The starting design is a 66-residue minibinder that sits with two helices against the archaeal ribonuclease VapC9. All structures and outcomes described here are computed predictions, and none comes from an experiment.

Target sequence: MKVLLDTNILMAPEQLGLDVFSELERLGYLEWLVPQPVIEELSWLSEHSKKGRDRRAARVGLGLAARCARIPGYGEADDILETLAVDLGAAVLTSDRELKKRLSRRGITVIYPRQSRYLEIAMQKEY

Starting binder sequence: MSAPERRFEREARALIREHYALRQAGVSPGELEAFFDYAQDFNRPGMREVRPLRRLRRRLHGDHDQ

The binder's helices flank the target stretch from A69 to Y74, where a strand runs into a loop. A12, I16, H19 and R23 line it from helix 1, and F36, A39, Q40 and N43 from helix 2. Helix 1 also reaches further: its R13 and R17 form salt bridges with target D87, and its Y20 and Q24 hydrogen-bond to target E31. Every substitution is in the binder, and each design is built on and compared with the baseline, meaning the best design so far.

H19F/F36Y scores far below the starting design. Binder H19 originally rests on target I71 and P72, which F36 also touches along with target Q36 and R70. With both rings changed, the binder has no reliable placement, and this design alone cannot show which substitution is responsible.

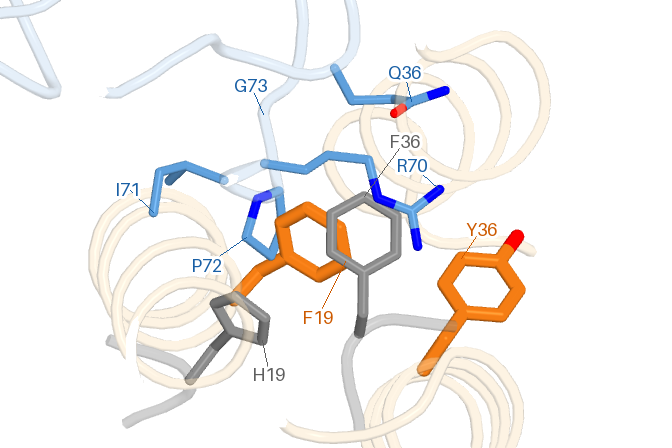
H19F/F36Y overlaid on the baseline pose, with old side chains in gray, new ones in orange and target Q36 and R70 to G73 in blue. These views use one predicted model apiece and draw its polar contacts as dashes; the description keeps to bonds found in a majority of the models.

F36Y alone also underperforms heavily in silico. Tyrosine adds only a hydroxyl to the ring lying against target Q36 and R70 to P72, yet the predicted pose becomes uncertain. The site may lack room for the hydroxyl, or a partner to compensate for burying it.

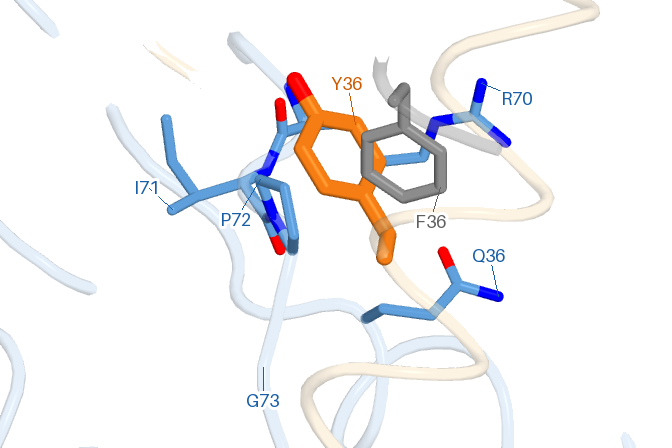
F36Y overlaid on the baseline pose beside target Q36 and R70 to G73.

H19F by itself scores far below the baseline too. Phenylalanine is a little larger than histidine and lacks its polar nitrogens, and no dependable pose remains to show whether it keeps the contact with target I71 and P72. Either half of the first pair is thus enough to unsettle the starting design.

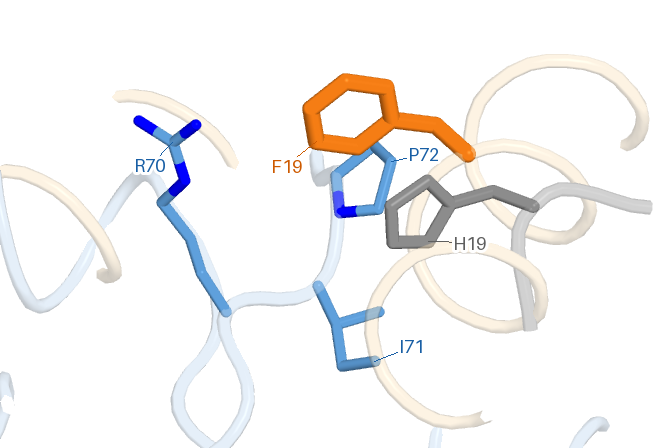
H19F superimposed on the baseline pose near target R70, I71 and P72.

With H64P, the design scores about level with the baseline, and the substitution is not kept. Position 64 lies in a loop near the binder's C-terminus, where neither residue holds a contact with the target and proline has no helix to break.

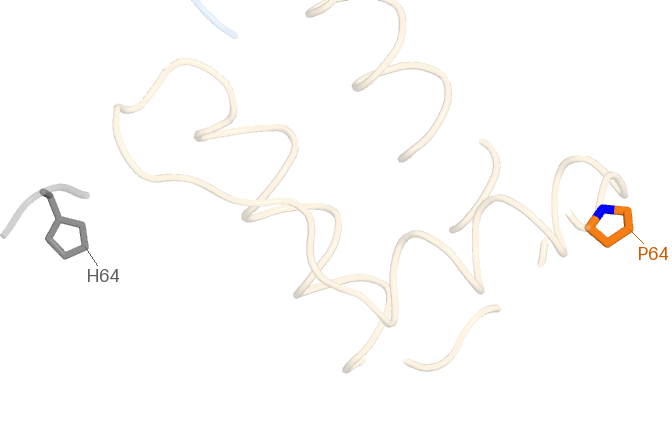
H64P, with the old binder overlaid on the new pose and no target residue near enough to draw.

R13L underperforms in silico by a wide margin. Binder R13 lies against target T83 and pairs with D87, whereas the leucine design cannot be placed with confidence. Leucine suits a helix but has neither the reach nor the charge of arginine, so the lost salt bridge is a likely cause.

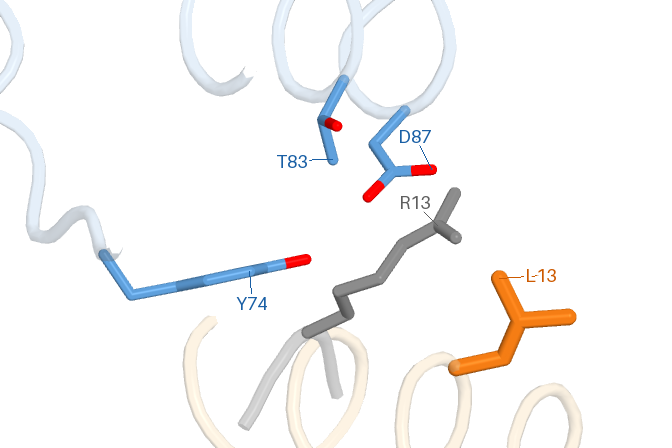
R13L overlaid on the baseline pose with target Y74, T83 and D87.

E33Q/F36Y scores far below the baseline. Binder E33 only grazes target R70, and removing its charge does not bring back a well-defined pose. F36Y is already damaging alone, so little can be learned here about E33Q.

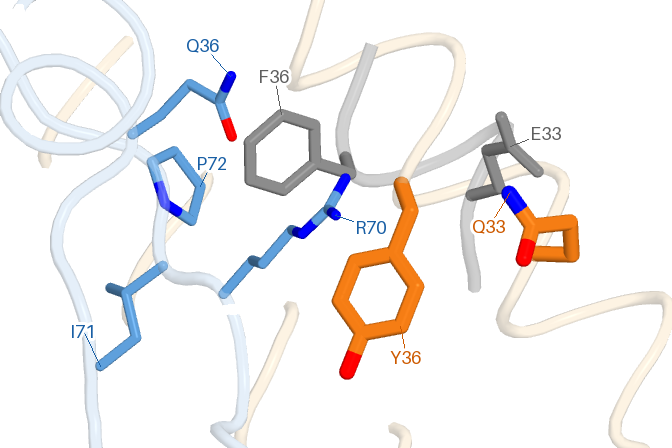
E33Q/F36Y beside target Q36, R70, I71 and P72.

F36Y/H61K likewise underperforms badly in silico. Binder H61 has no lasting contact with the target, and the pose is again unresolved. A lysine so far along helix 2 apparently cannot offset the tyrosine at position 36.

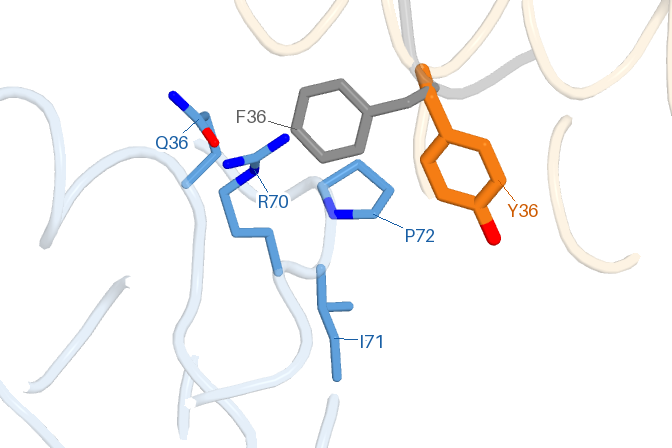
The F36Y substitution with target Q36 and R70 to P72.

N43M scores far below the baseline. The small polar amide of binder N43 sits against target Y74, and with methionine there the binder finds no reliable pose. The longer, nonpolar side chain may fit poorly beside this loop, whose backbone offers polar partners.

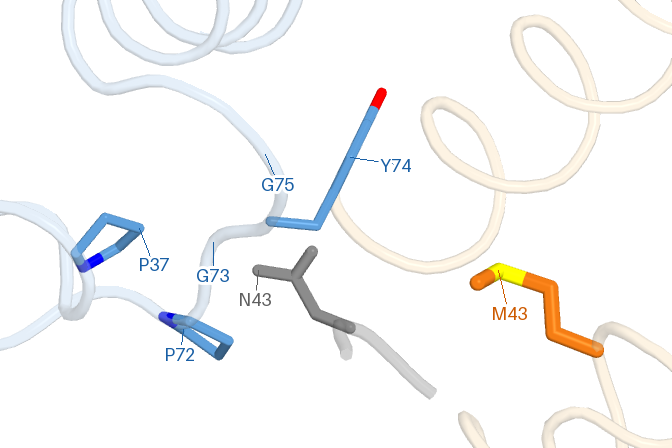
N43M overlaid on the baseline pose near target P37 and P72 to G75.

For F36E, the design scores far below the baseline. A charged carboxylate replaces the ring that covers target I71 and P72, and no trustworthy pose emerges. Together with F36Y, this suggests that the site tolerates polar groups poorly.

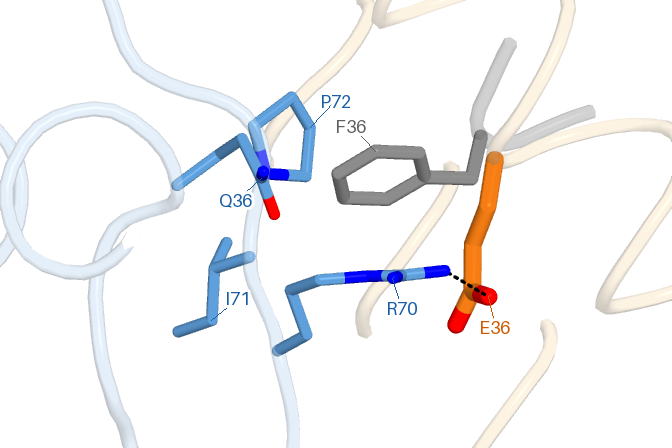
F36E beside target Q36, R70, I71 and P72.

R23Y strongly outperforms the starting design in silico and becomes the baseline. Both side chains lie on target A69, but a flat aromatic ring plausibly covers that small nonpolar residue better than a flexible, charged arginine. The binder also shifts: its F8 reaches target Y74 and its R44 pairs with target E40, while its Q24 loses the hydrogen bond to target E31. Some of the gain may come from this new seating.

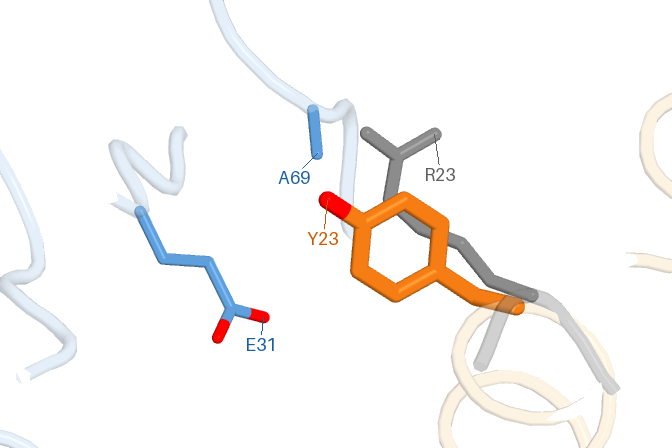
R23Y with target E31 and A69.

Q24E, added to the R23Y design, scores far below it. Binder Q24 has no persistent contact in this baseline, but glutamate puts a negative charge close to target E31. Repulsion is the likely cost, and as the pose moves, binder R13 comes away from target Y74.

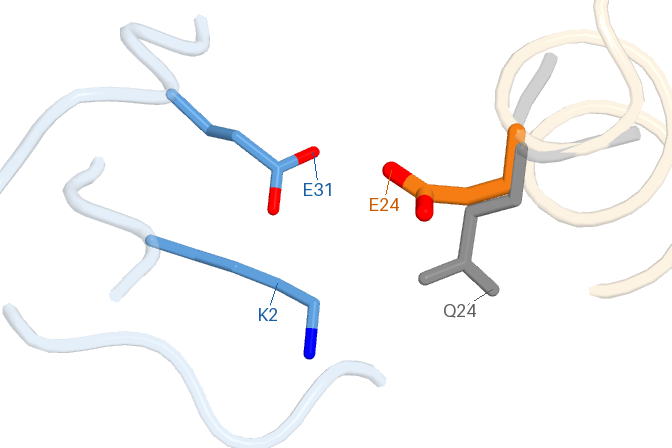
Q24E near target K2 and E31.

H19F/P45R scores above the baseline, and both substitutions are carried forward with R23Y. Binder F19 rests on target I71 and P72 as histidine did, and position 45 makes no regular target contact before or after. Binder N43 trades packing on target G73 for a hydrogen bond to its backbone, binder M47 meets target Y74, and the bridge from binder R44 to target E40 is lost. Removing a proline may let helix 2 settle differently, though this pair cannot assign the credit. H19F, so costly in the starting design, is tolerated in this setting.

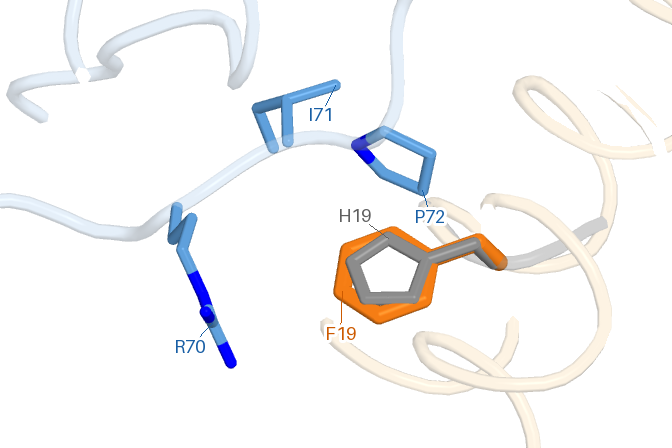
The H19F substitution beside target R70, I71 and P72.

A39I/Q40E roughly matches the baseline in silico and is not adopted. Isoleucine touches target P72 as alanine did. Glutamate keeps the glutamine's contacts with target Q36 and P72 and a hydrogen bond to the G73 backbone, although its charge sits near the target's own E40. Binder R17 adds packing against target D87. The substitutions may each be neutral, or their effects may cancel.

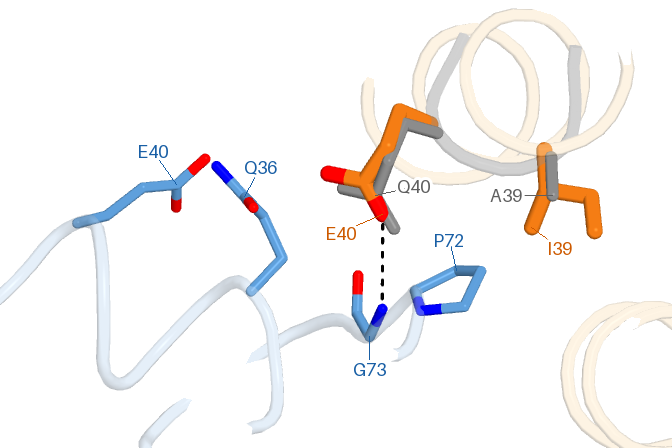
A39I/Q40E with target Q36, E40, P72 and G73.

Q40F underperforms severely in silico. The ring cannot make the glutamine's hydrogen bond to the target G73 backbone, and it also fails to keep the contacts with Q36 and P72. Along helix 1, contacts with target D87 and L88 appear while others with Y74 and T83 disappear. The backbone bond probably helps hold the binder in register.

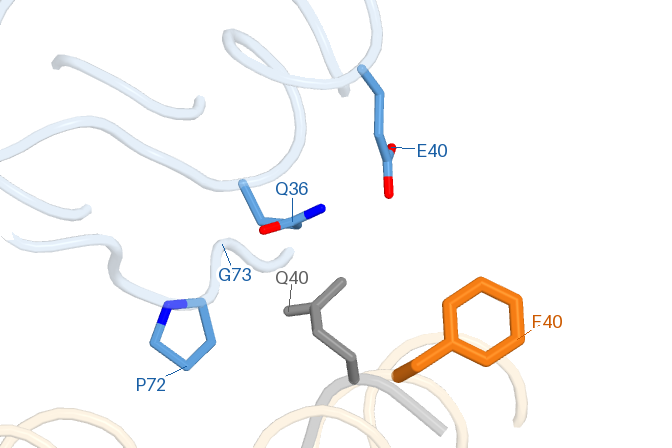
Q40F near target Q36, E40, P72 and G73.

The reversion F19H scores about the same as the baseline, so F19 stays. Either ring lies on target I71 and P72. This points to P45R as the source of the earlier paired gain, presumably through the binder's own structure. The contacts do not explain why H19F was so harmful in the starting design.

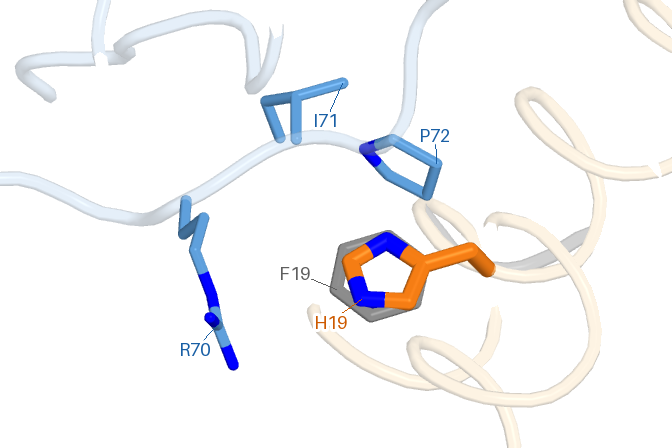
F19H beside target R70, I71 and P72.

With E9A/I16F, the design scores far below the baseline. Binder E9 had touched target Y74, and binder I16 had nestled among target P72, Y74 and L84. The new design has no clear placement. A bulky ring may overfill the space at position 16, but its effect cannot be separated from that of E9A.

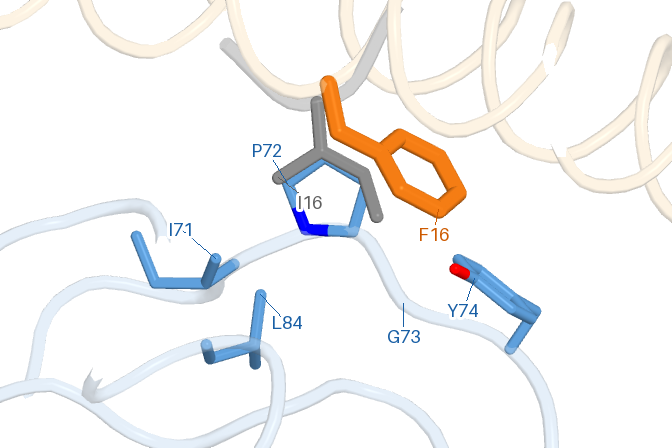
The I16F substitution with target I71 to Y74 and L84.

F19M/Y20R underperforms the baseline by a long way in silico. Methionine keeps the contacts with target I71 and P72. Binder Y20 had spanned target K2, E31, L33 and L88 and hydrogen-bonded to E31, whereas arginine retains only L88 and brings a positive charge near K2. Despite new contacts elsewhere, binder R17 loses its bridge to target D87, and binder R13 leaves target Y74 and T83. Y20R looks the likelier cause, though it is not tested alone.

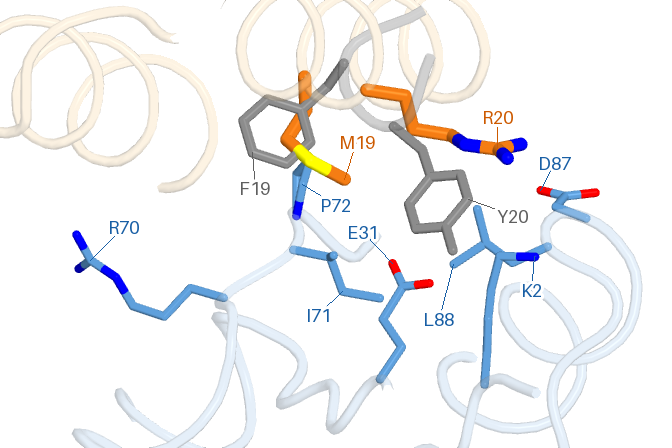
F19M/Y20R among target K2, E31, R70 to P72, D87 and L88.

I16F/E33F scores far below the baseline. Position 33 has no stable target contact with either side chain. Binder F16 touches target P72, G73 and Y74 but gives up L84, and the pose shifts so that binder Y20 meets target I71 and P72 while binder E9 and R13 lose target Y74. Both designs containing I16F fare poorly, which suggests that the ring does not fit where isoleucine does.

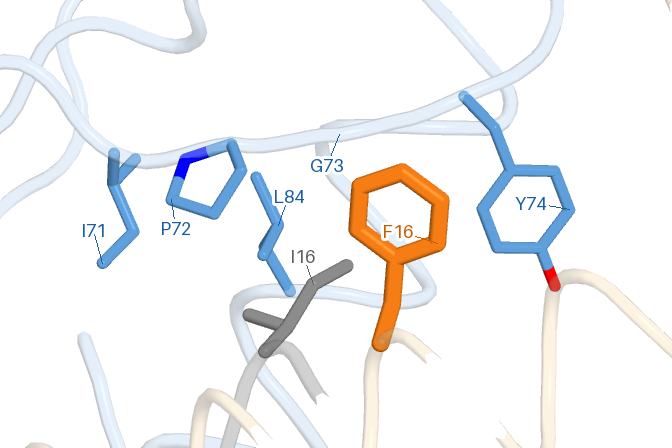
I16F beside target I71, P72, G73, Y74 and L84.

F36L/Q40R underperforms sharply in silico. Leucine still lies on target R70 to P72 but no longer reaches Q36. Arginine forms a salt bridge with target E40, at the price of the glutamine's packing and its bond to the G73 backbone. Helix 1 again loses contacts with target Y74 and T83. The new charge pair apparently does not repay these losses, and either substitution could contribute.

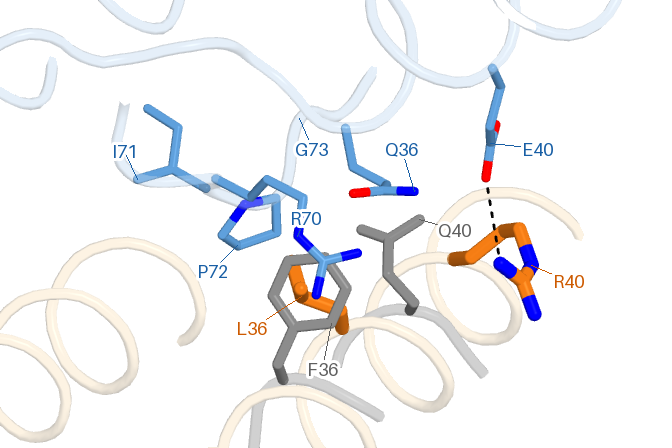
F36L/Q40R with target Q36, E40 and R70 to G73.

The best design overall is H19F/R23Y/P45R, which scores far above the starting design and has a confidently predicted interface.

Final binder sequence: MSAPERRFEREARALIREFYALYQAGVSPGELEAFFDYAQDFNRRGMREVRPLRRLRRRLHGDHDQ

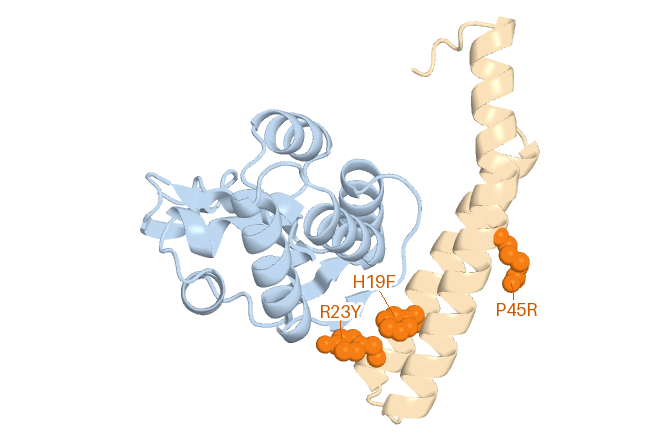
The whole final complex, with the target in pale blue, the binder in pale orange and the H19F, R23Y and P45R side chains as orange spheres.

The predictions favor a binder that covers target A69 to Y74 with closely fitting, largely nonpolar side chains: tyrosine at 23, phenylalanine at 36 and probably isoleucine at 16. Position 19 accepts histidine or phenylalanine once R23Y and P45R are present, and replacing the proline at 45 seems to help indirectly. Around this core, they favor polar anchors: binder R13 and R17 paired with target D87, binder Y20 and Q24 hydrogen-bonded to target E31, and binder Q40 and N43 bonded to the target G73 backbone.

The predictions argue against a hydroxyl or an acid at 36, an acid at 24 near target E31, and nonpolar replacements at 13, 40 or 43. On the weaker evidence of paired substitutions, they also disfavor a large ring at 16, a positive charge at 20 near target K2, and leucine at 36 combined with arginine at 40.